# Mutations in a minibinder against a bacterial ComF family protein

Target, a bacterial ComF family protein: MLCFKCNNFSLFTFCSKCKKELLDFKIKRRIIEDKLVVYSFYEYSKIKKLLSHKHYLSGYFVLNNLAKFSLKRFDFCLEEKVNIIAVDDDIKSGYSHTSILAKHLQNKNAKALYSAIFKSKNISYKGKSKSFRKANKKGFYLVKKPKYPVILVDDILTTGSTLMQAYKMLKKEKIRVLFAVVLADVKD

Starting binder: LLEELKEMYAGFQDFYDFVKELYDQLYEASQEGGSDQIEDYLRRQRNPMRKLRRILRILKAMIEAAQ

A model of the two together, with the target as the first chain:
Amino acid sequence: MLCFKCNNFSLFTFCSKCKKELLDFKIKRRIIEDKLVVYSFYEYSKIKKLLSHKHYLSGYFVLNNLAKFSLKRFDFCLEEKVNIIAVDDDIKSGYSHTSILAKHLQNKNAKALYSAIFKSKNISYKGKSKSFRKANKKGFYLVKKPKYPVILVDDILTTGSTLMQAYKMLKKEKIRVLFAVVLADVKD
Amino acid sequence: LLEELKEMYAGFQDFYDFVKELYDQLYEASQEGGSDQIEDYLRRQRNPMRKLRRILRILKAMIEAAQ
Repeated sequence: MLCFKCNNFSLFTFCSKCKKELLDFKIKRRIIEDKLVVYSFYEYSKIKKLLSHKHYLSGYFVLNNLAKFSLKRFDFCLEEKVNIIAVDDDIKSGYSHTSILAKHLQNKNAKALYSAIFKSKNISYKGKSKSFRKANKKGFYLVKKPKYPVILVDDILTTGSTLMQAYKMLKKEKIRVLFAVVLADVKD
Repeated sequence: LLEELKEMYAGFQDFYDFVKELYDQLYEASQEGGSDQIEDYLRRQRNPMRKLRRILRILKAMIEAAQ
């Protein structure tokens, strides 16, 4: 088997050298529209090639390991129960890649609520310009109403439009959103 | 070789279990008030689940042959 990052021989998704490099990150914080705090682990350029695997079945192993290295180690203290909701985009690869991230963010008080939010249109926004994302009016379809305050999860933070649309939809439903977590930020 | 196959099997089993959980939660939602969008998502998940089951079946057979 080959390491997904360096292509050297590896019994694992990432060889030990690449694993050490991927564990060497700094958690960053941004506030979007003065309303939503977003935490990120990687600079997008560092893991851009790895994130392209999300369109294939092999992307499960890449994203599952990246989340273990980052989101699983994210220490946050909660005094209340929370639902973690991934912002789903398209299930072309046969799985929700953002739900993998939600799985690893779980703890005693924070549980993932899978398949809760879908787009009313399945248009890919990844790799599109900032103005294209803002110009497209889209809604999110709430399949399940969370019982608890929400932490949002997505793979990449660009303009924050996708996260803000989910935030606004939940706020309209009287659901409090605590913060969001993404794997990578473009502006880091 | 045998340990490598067992590691691959465990990885794909974990993957299948994850996809199955997503499917089951969405299926439960569809029973409470389904829509065309929910039914379409359920339908699109069937083929990937079938592929994963086939991969697991092949890996299990290879493990058994290597023992």

All structures and binding outcomes described here were computed, not measured.

Design 1. F12L in helix 1 and R44L in helix 2 were examined together, and predicted binding was greatly diminished. In the starting binder, Phe12 had rested on target Phe61, and Arg44 had formed a salt bridge with target Asp90. The mutant could not be placed reliably, and the two effects could not be separated. The starting binder remained the current lead.

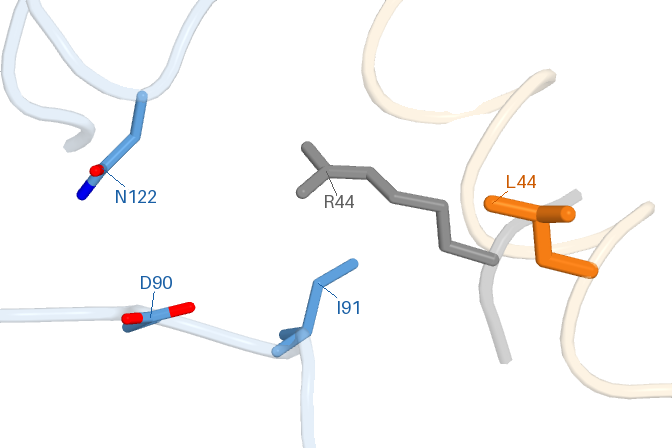
R44L near target Asp90 and Ile91, with the old side chain gray, the new one orange and target residues blue. Only one of the repeated predictions is pictured each time, with dashes for its possible hydrogen bonds; the text counts only contacts that most of the models share.

Design 2. Given F18M in helix 1, binding was expected to be far weaker. Binder Phe18 had nestled among target Tyr60, Ser99, Ile100, Lys103 and Tyr114, whereas methionine yielded no dependable complex. A flexible chain probably could not replace the broad, flat ring, and phenylalanine was kept.

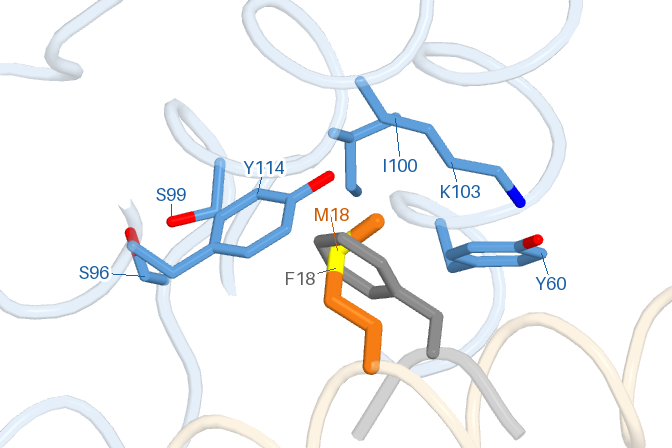
F18M among target Tyr60, Ile100, Lys103 and Tyr114.

Design 3. The binder was modified through F15R in helix 1 and Y41S in helix 2, and its predicted affinity fell sharply. Binder Phe15 had lain against target Leu57, Tyr60, Phe61 and Tyr95, and binder Tyr41 against target Ile91 and Phe118. No convincing binding arrangement remained, so both mutations were dropped. A charge in a hydrophobic patch was a plausible cause, though it was not tested alone.

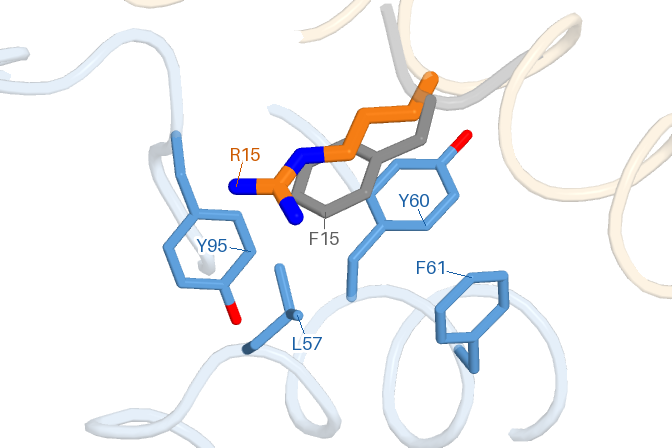
F15R beside target Leu57, Tyr60, Phe61 and Tyr95.

Design 4. Here E4S and V19S in helix 1 were examined with I38V in helix 2, and modelled binding was essentially unaffected. Binder Ser4 only grazed target Leu11, where glutamate had made closer contact, and position 19 was marginal either way. Binder Val38 lost isoleucine's contact with target Tyr141 but still reached Val143. The lead was unchanged.

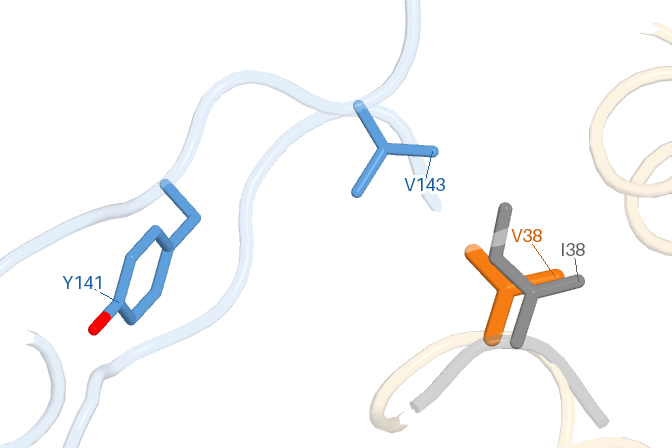
I38V next to target Tyr141 and Val143.

Design 5. With P48K in helix 2, binding was expected to improve, and this design became the current lead. Binder Pro48 had sat against target Gly94, while lysine only brushed Gly94 and Tyr95. The binder shifted, bringing its Asp36 into a salt bridge with target Lys126 and its Gln37 against target Ile91 and Ile123. The benefit probably came from removing proline, which lacks the backbone hydrogen needed for regular helical bonding.

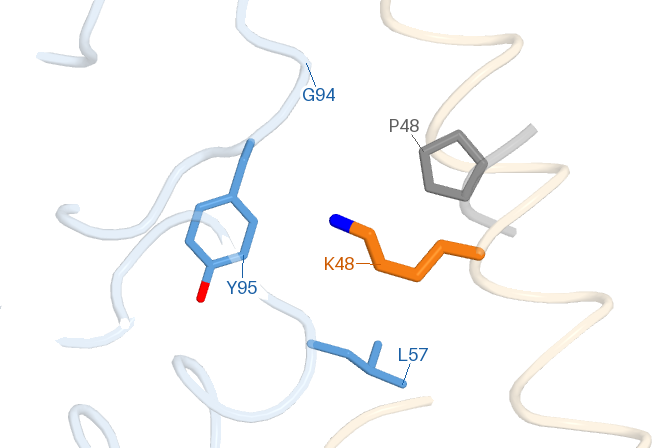
P48K near target Gly94 and Tyr95.

Design 6. A29T in helix 1 and K48A in helix 2 were introduced, and computed affinity held about steady. Binder position 29 exchanged target Lys144 for Val143, and binder Ala48 settled against target Gly94. Neither mutation was kept, but the tolerance of alanine suggested that lysine's charge had mattered less than the absence of proline.

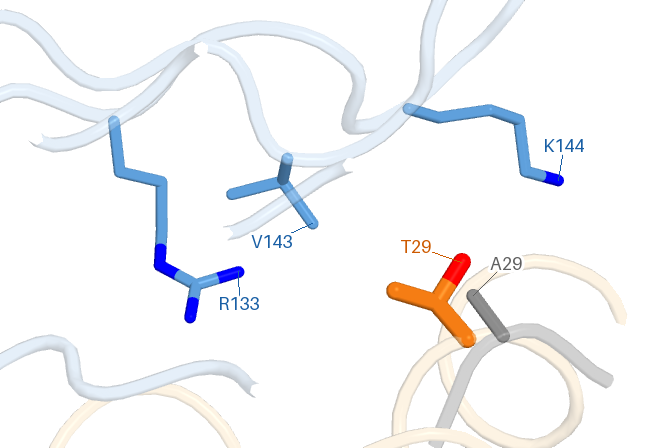
A29T beside target Val143 and Lys144.

Design 7. Q37V and I38S, both in helix 2, were examined, and predicted binding was much reduced. Binder Gln37 had contacted target Ile91 and Ile123 and hydrogen-bonded to the Asn122 backbone, while valine retained only Ile123. Binder Ile38 had leaned on target Ile91 and Tyr141, while serine made no lasting contact. Either loss could have loosened this end of the helix, and the pair was discarded.

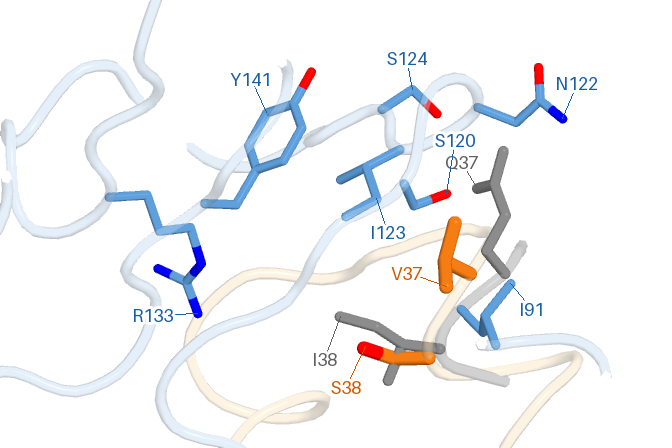
Q37V and I38S near target Ile91, Asn122, Ile123 and Tyr141.

Design 8. Given F18W in helix 1 and Q45A in helix 2, weaker binding was expected, and the lead stood. Binder Trp18 reached the same target residues as phenylalanine, but the binder shifted and its Asp36 lost the salt bridge to target Lys126. Binder Ala45 also lacked glutamine's hydrogen bond to the target Gly94 backbone. The bulkier ring, the missing bond or both may have been responsible.

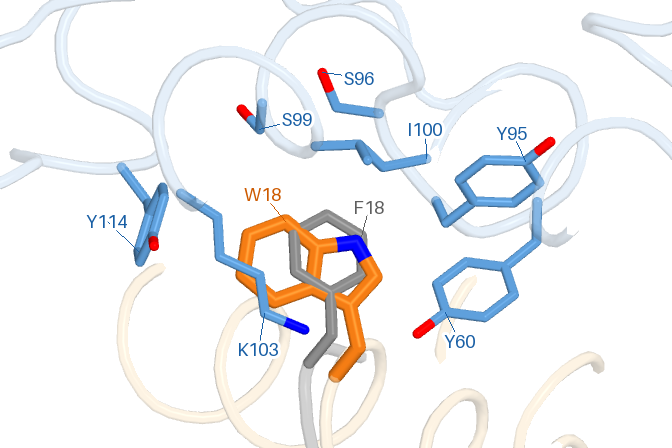
F18W among target Tyr60, Ile100, Lys103 and Tyr114.

Design 9. The binder received G11N and S30A in helix 1 and Y41D in helix 2, and its modelled affinity dropped steeply. Its Asn11 met target Phe61, and its position 30 stayed out of contact. Binder Tyr41 had covered target Ile91, Gly94 and Phe118, but aspartate scarcely reached Ser93 and Phe118 in a shifted complex. A negative charge may have suited this partly hydrophobic site poorly, although Y41D was not isolated. None was retained.

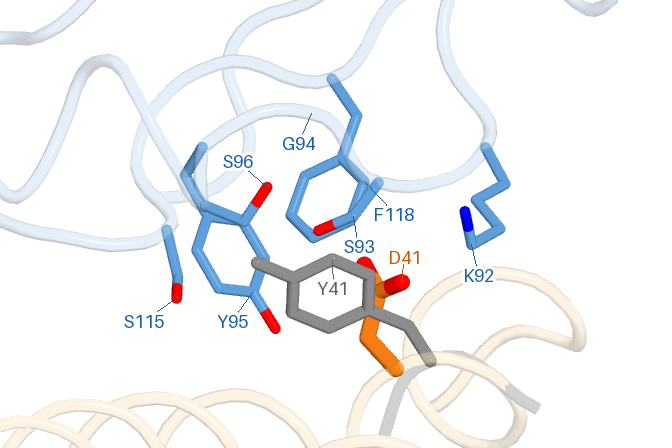
Y41D near target Ser93, Gly94 and Phe118.

Design 10. Here E21A in helix 1 was examined, and predicted binding was about the same. Alanine touched target Tyr114 as glutamate had, suggesting that the carboxylate contributed little. The current lead kept its Glu21.

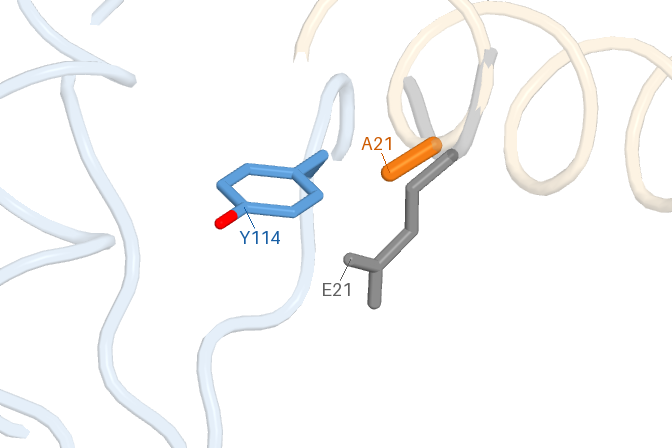
E21A against target Tyr114.

Design 11. With G34S in the loop and K48M in helix 2, stronger binding was expected, and both entered the current lead. Binder Ser34 preserved glycine's backbone hydrogen bond to target Lys126. Binder Met48 fitted against target Gly94, which lysine had only skimmed, and binder Phe15 and Leu22 gained contact with target Tyr95. An uncharged chain probably lay more comfortably on this surface, though the loop mutation may also have helped.

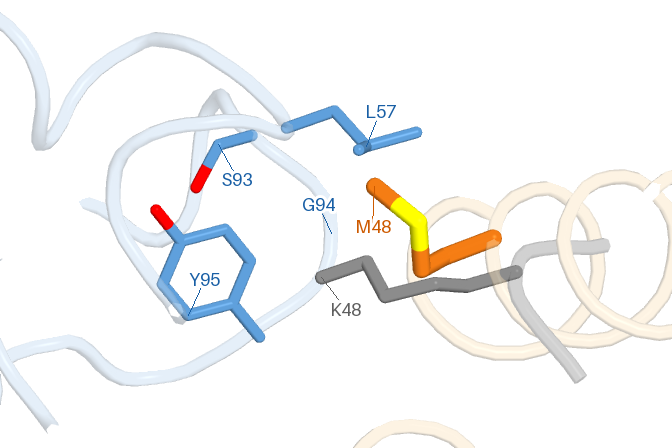
K48M beside target Leu57, Gly94 and Tyr95.

Design 12. The binder was altered through S35T in the loop and Y41N and Q45Y in helix 2, and its predicted affinity rose. Binder Thr35 engaged target Ile123 and Tyr125 and hydrogen-bonded to Tyr141, where serine had made little contact. Binder Asn41 gave up the ring's contacts with target Asp90 and Phe118, kept a hydrogen bond to the Asp89 backbone and added one to that of Ile91. Binder Tyr45 spread over target Ile91, Gly94 and Tyr95, a surface glutamate had hardly reached. No single mutation could be credited, and all three joined the current lead.

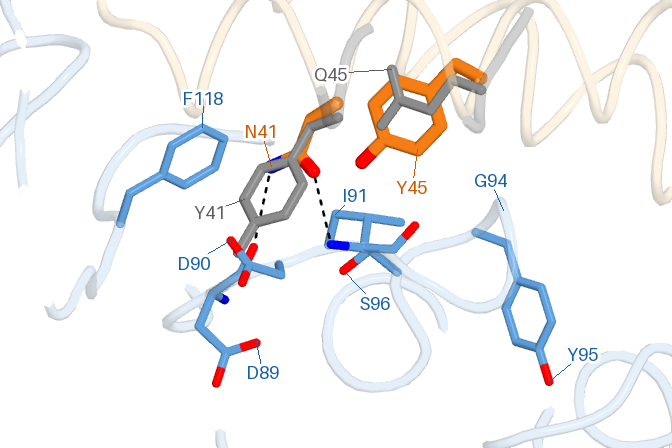
Y41N and Q45Y near target Asp89, Ile91, Gly94 and Tyr95.

Design 13. L26A in helix 1 was examined with Q37E and R44E in helix 2, and computed binding was little changed. Binder Ala26 lost most of leucine's contact with target Ser115 and Phe118. Binder Glu37 kept a hydrogen bond to target Tyr141, lost one to Asp90 and switched backbone partner from Lys119 to Lys121. Binder Glu44 stayed against target Lys92 despite the charge reversal. New salt bridges to target Lys103 and Lys121 may have offset the losses, but the set was not adopted.

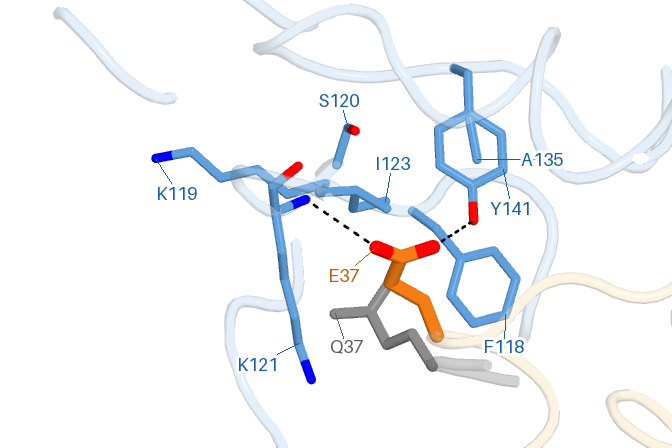
Q37E among target Phe118, Ser120, Lys121 and Tyr141.

Design 14. Given E7Q, F12Y and E21D in helix 1, binding was expected to be largely unaltered, and the lead stood. Binder Gln7 drew back from target Leu11, while binder Asp21 still met target Tyr114. Binder Tyr12 lost the target's Phe12 and Leu57 but kept its Phe61, which suggested that this aromatic contact sufficed.

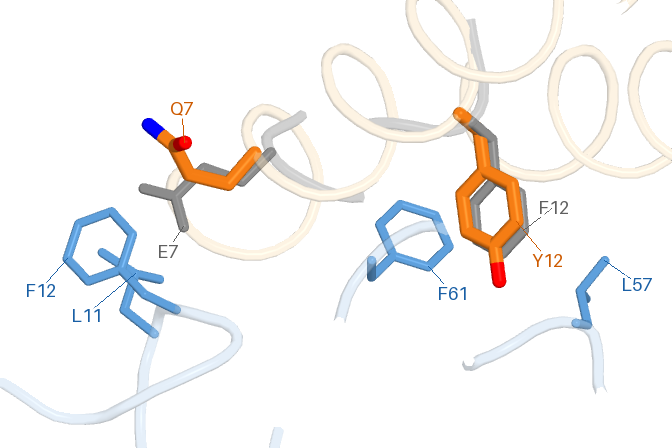
F12Y and E7Q near target Leu11, Phe12, Leu57 and Phe61.

Design 15. Y45F was introduced in helix 2, and modelled affinity stayed about level. Phenylalanine covered target Ile91, Gly94 and Tyr95 just as tyrosine had, implying that the hydroxyl was dispensable. Tyrosine remained in the current lead.

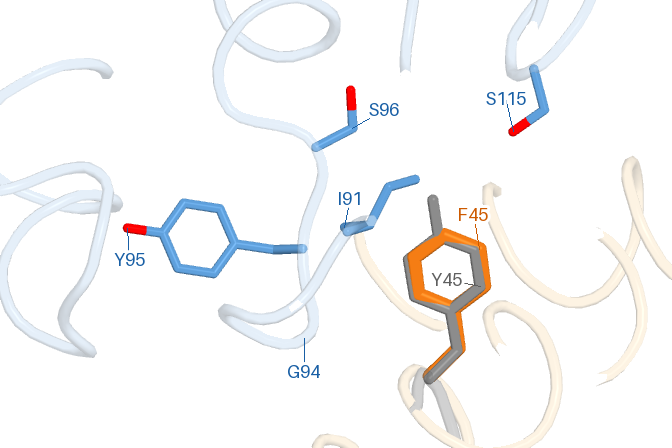
Y45F against target Ile91, Gly94 and Tyr95.

Design 16. Here F15V in helix 1 and N41I in helix 2 were examined, with little effect on predicted binding. Binder Val15 held target Tyr60 and Phe61 but no longer reached Leu57 or Tyr95. Binder Ile41 traded asparagine's hydrogen bonds for packing against target Asp90, Ile91 and Phe118. New hydrogen bonds from binder Gln37 and Arg44 to the target backbone may have compensated. Neither mutation was carried forward.

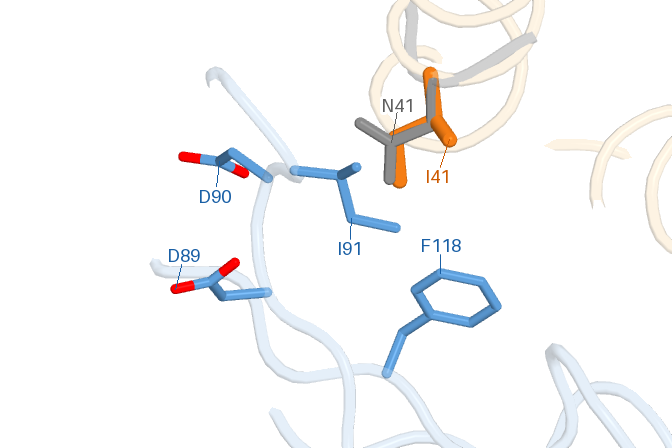
N41I beside target Asp90, Ile91 and Phe118.

Design 17. With E32S at the end of helix 1, similar binding was expected, and the lead was kept. Binder Glu32 had formed a salt bridge with target Lys130 and, through its backbone, a hydrogen bond with target Arg133. Serine bonded only to Arg133, so the salt bridge appeared to add little.

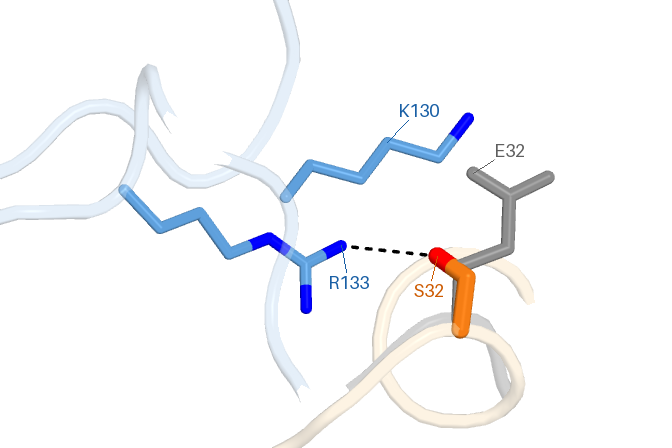
E32S near target Lys130 and Arg133.

Design 12 was the best overall and was predicted to bind far better than the start. It carried G34S, S35T, Y41N, Q45Y and P48M.

Its sequence: LLEELKEMYAGFQDFYDFVKELYDQLYEASQEGSTDQIEDNLRRYRNMMRKLRRILRILKAMIEAAQ

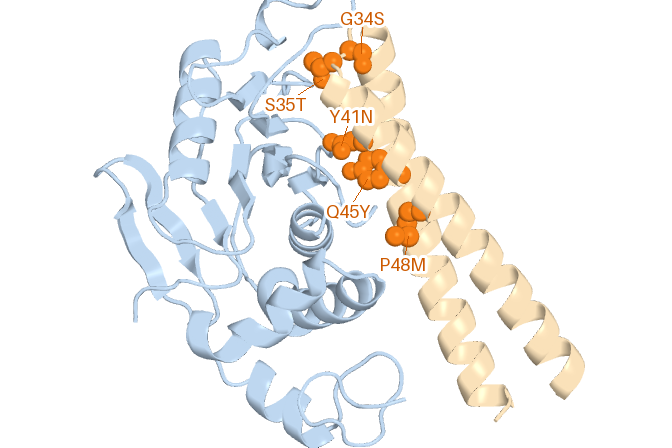
The final complex, with the target pale blue, the binder pale orange and side chains that differ from the start as orange spheres.

On binder helix 1, the predictions favored Phe18 in the site bounded by target Tyr60, Ile100 and Tyr114, together with an aromatic residue at binder position 12 and a hydrophobic one at 15, both facing target Phe61. In the binder's loop and helix 2, they favored Thr35 and a hydrogen-bonding residue at 37 near target Tyr141, a branched hydrophobic residue at 38, and an uncharged one at 41 able to bond or pack around target Ile91. An aromatic ring at binder position 45 and methionine at 48 suited the surface around target Gly94, whereas the side chains at binder positions 21 and 32 were replaceable.

The clearest binder choices to avoid were methionine at 18 and proline at 48. Leucine at 12 or 44, arginine at 15, tryptophan at 18, valine at 37, serine at 38 or 41, aspartate at 41 and alanine at 45 also appeared in designs predicted to bind worse. Like most of the favored choices, these were tried only in combination, so their individual effects remained uncertain.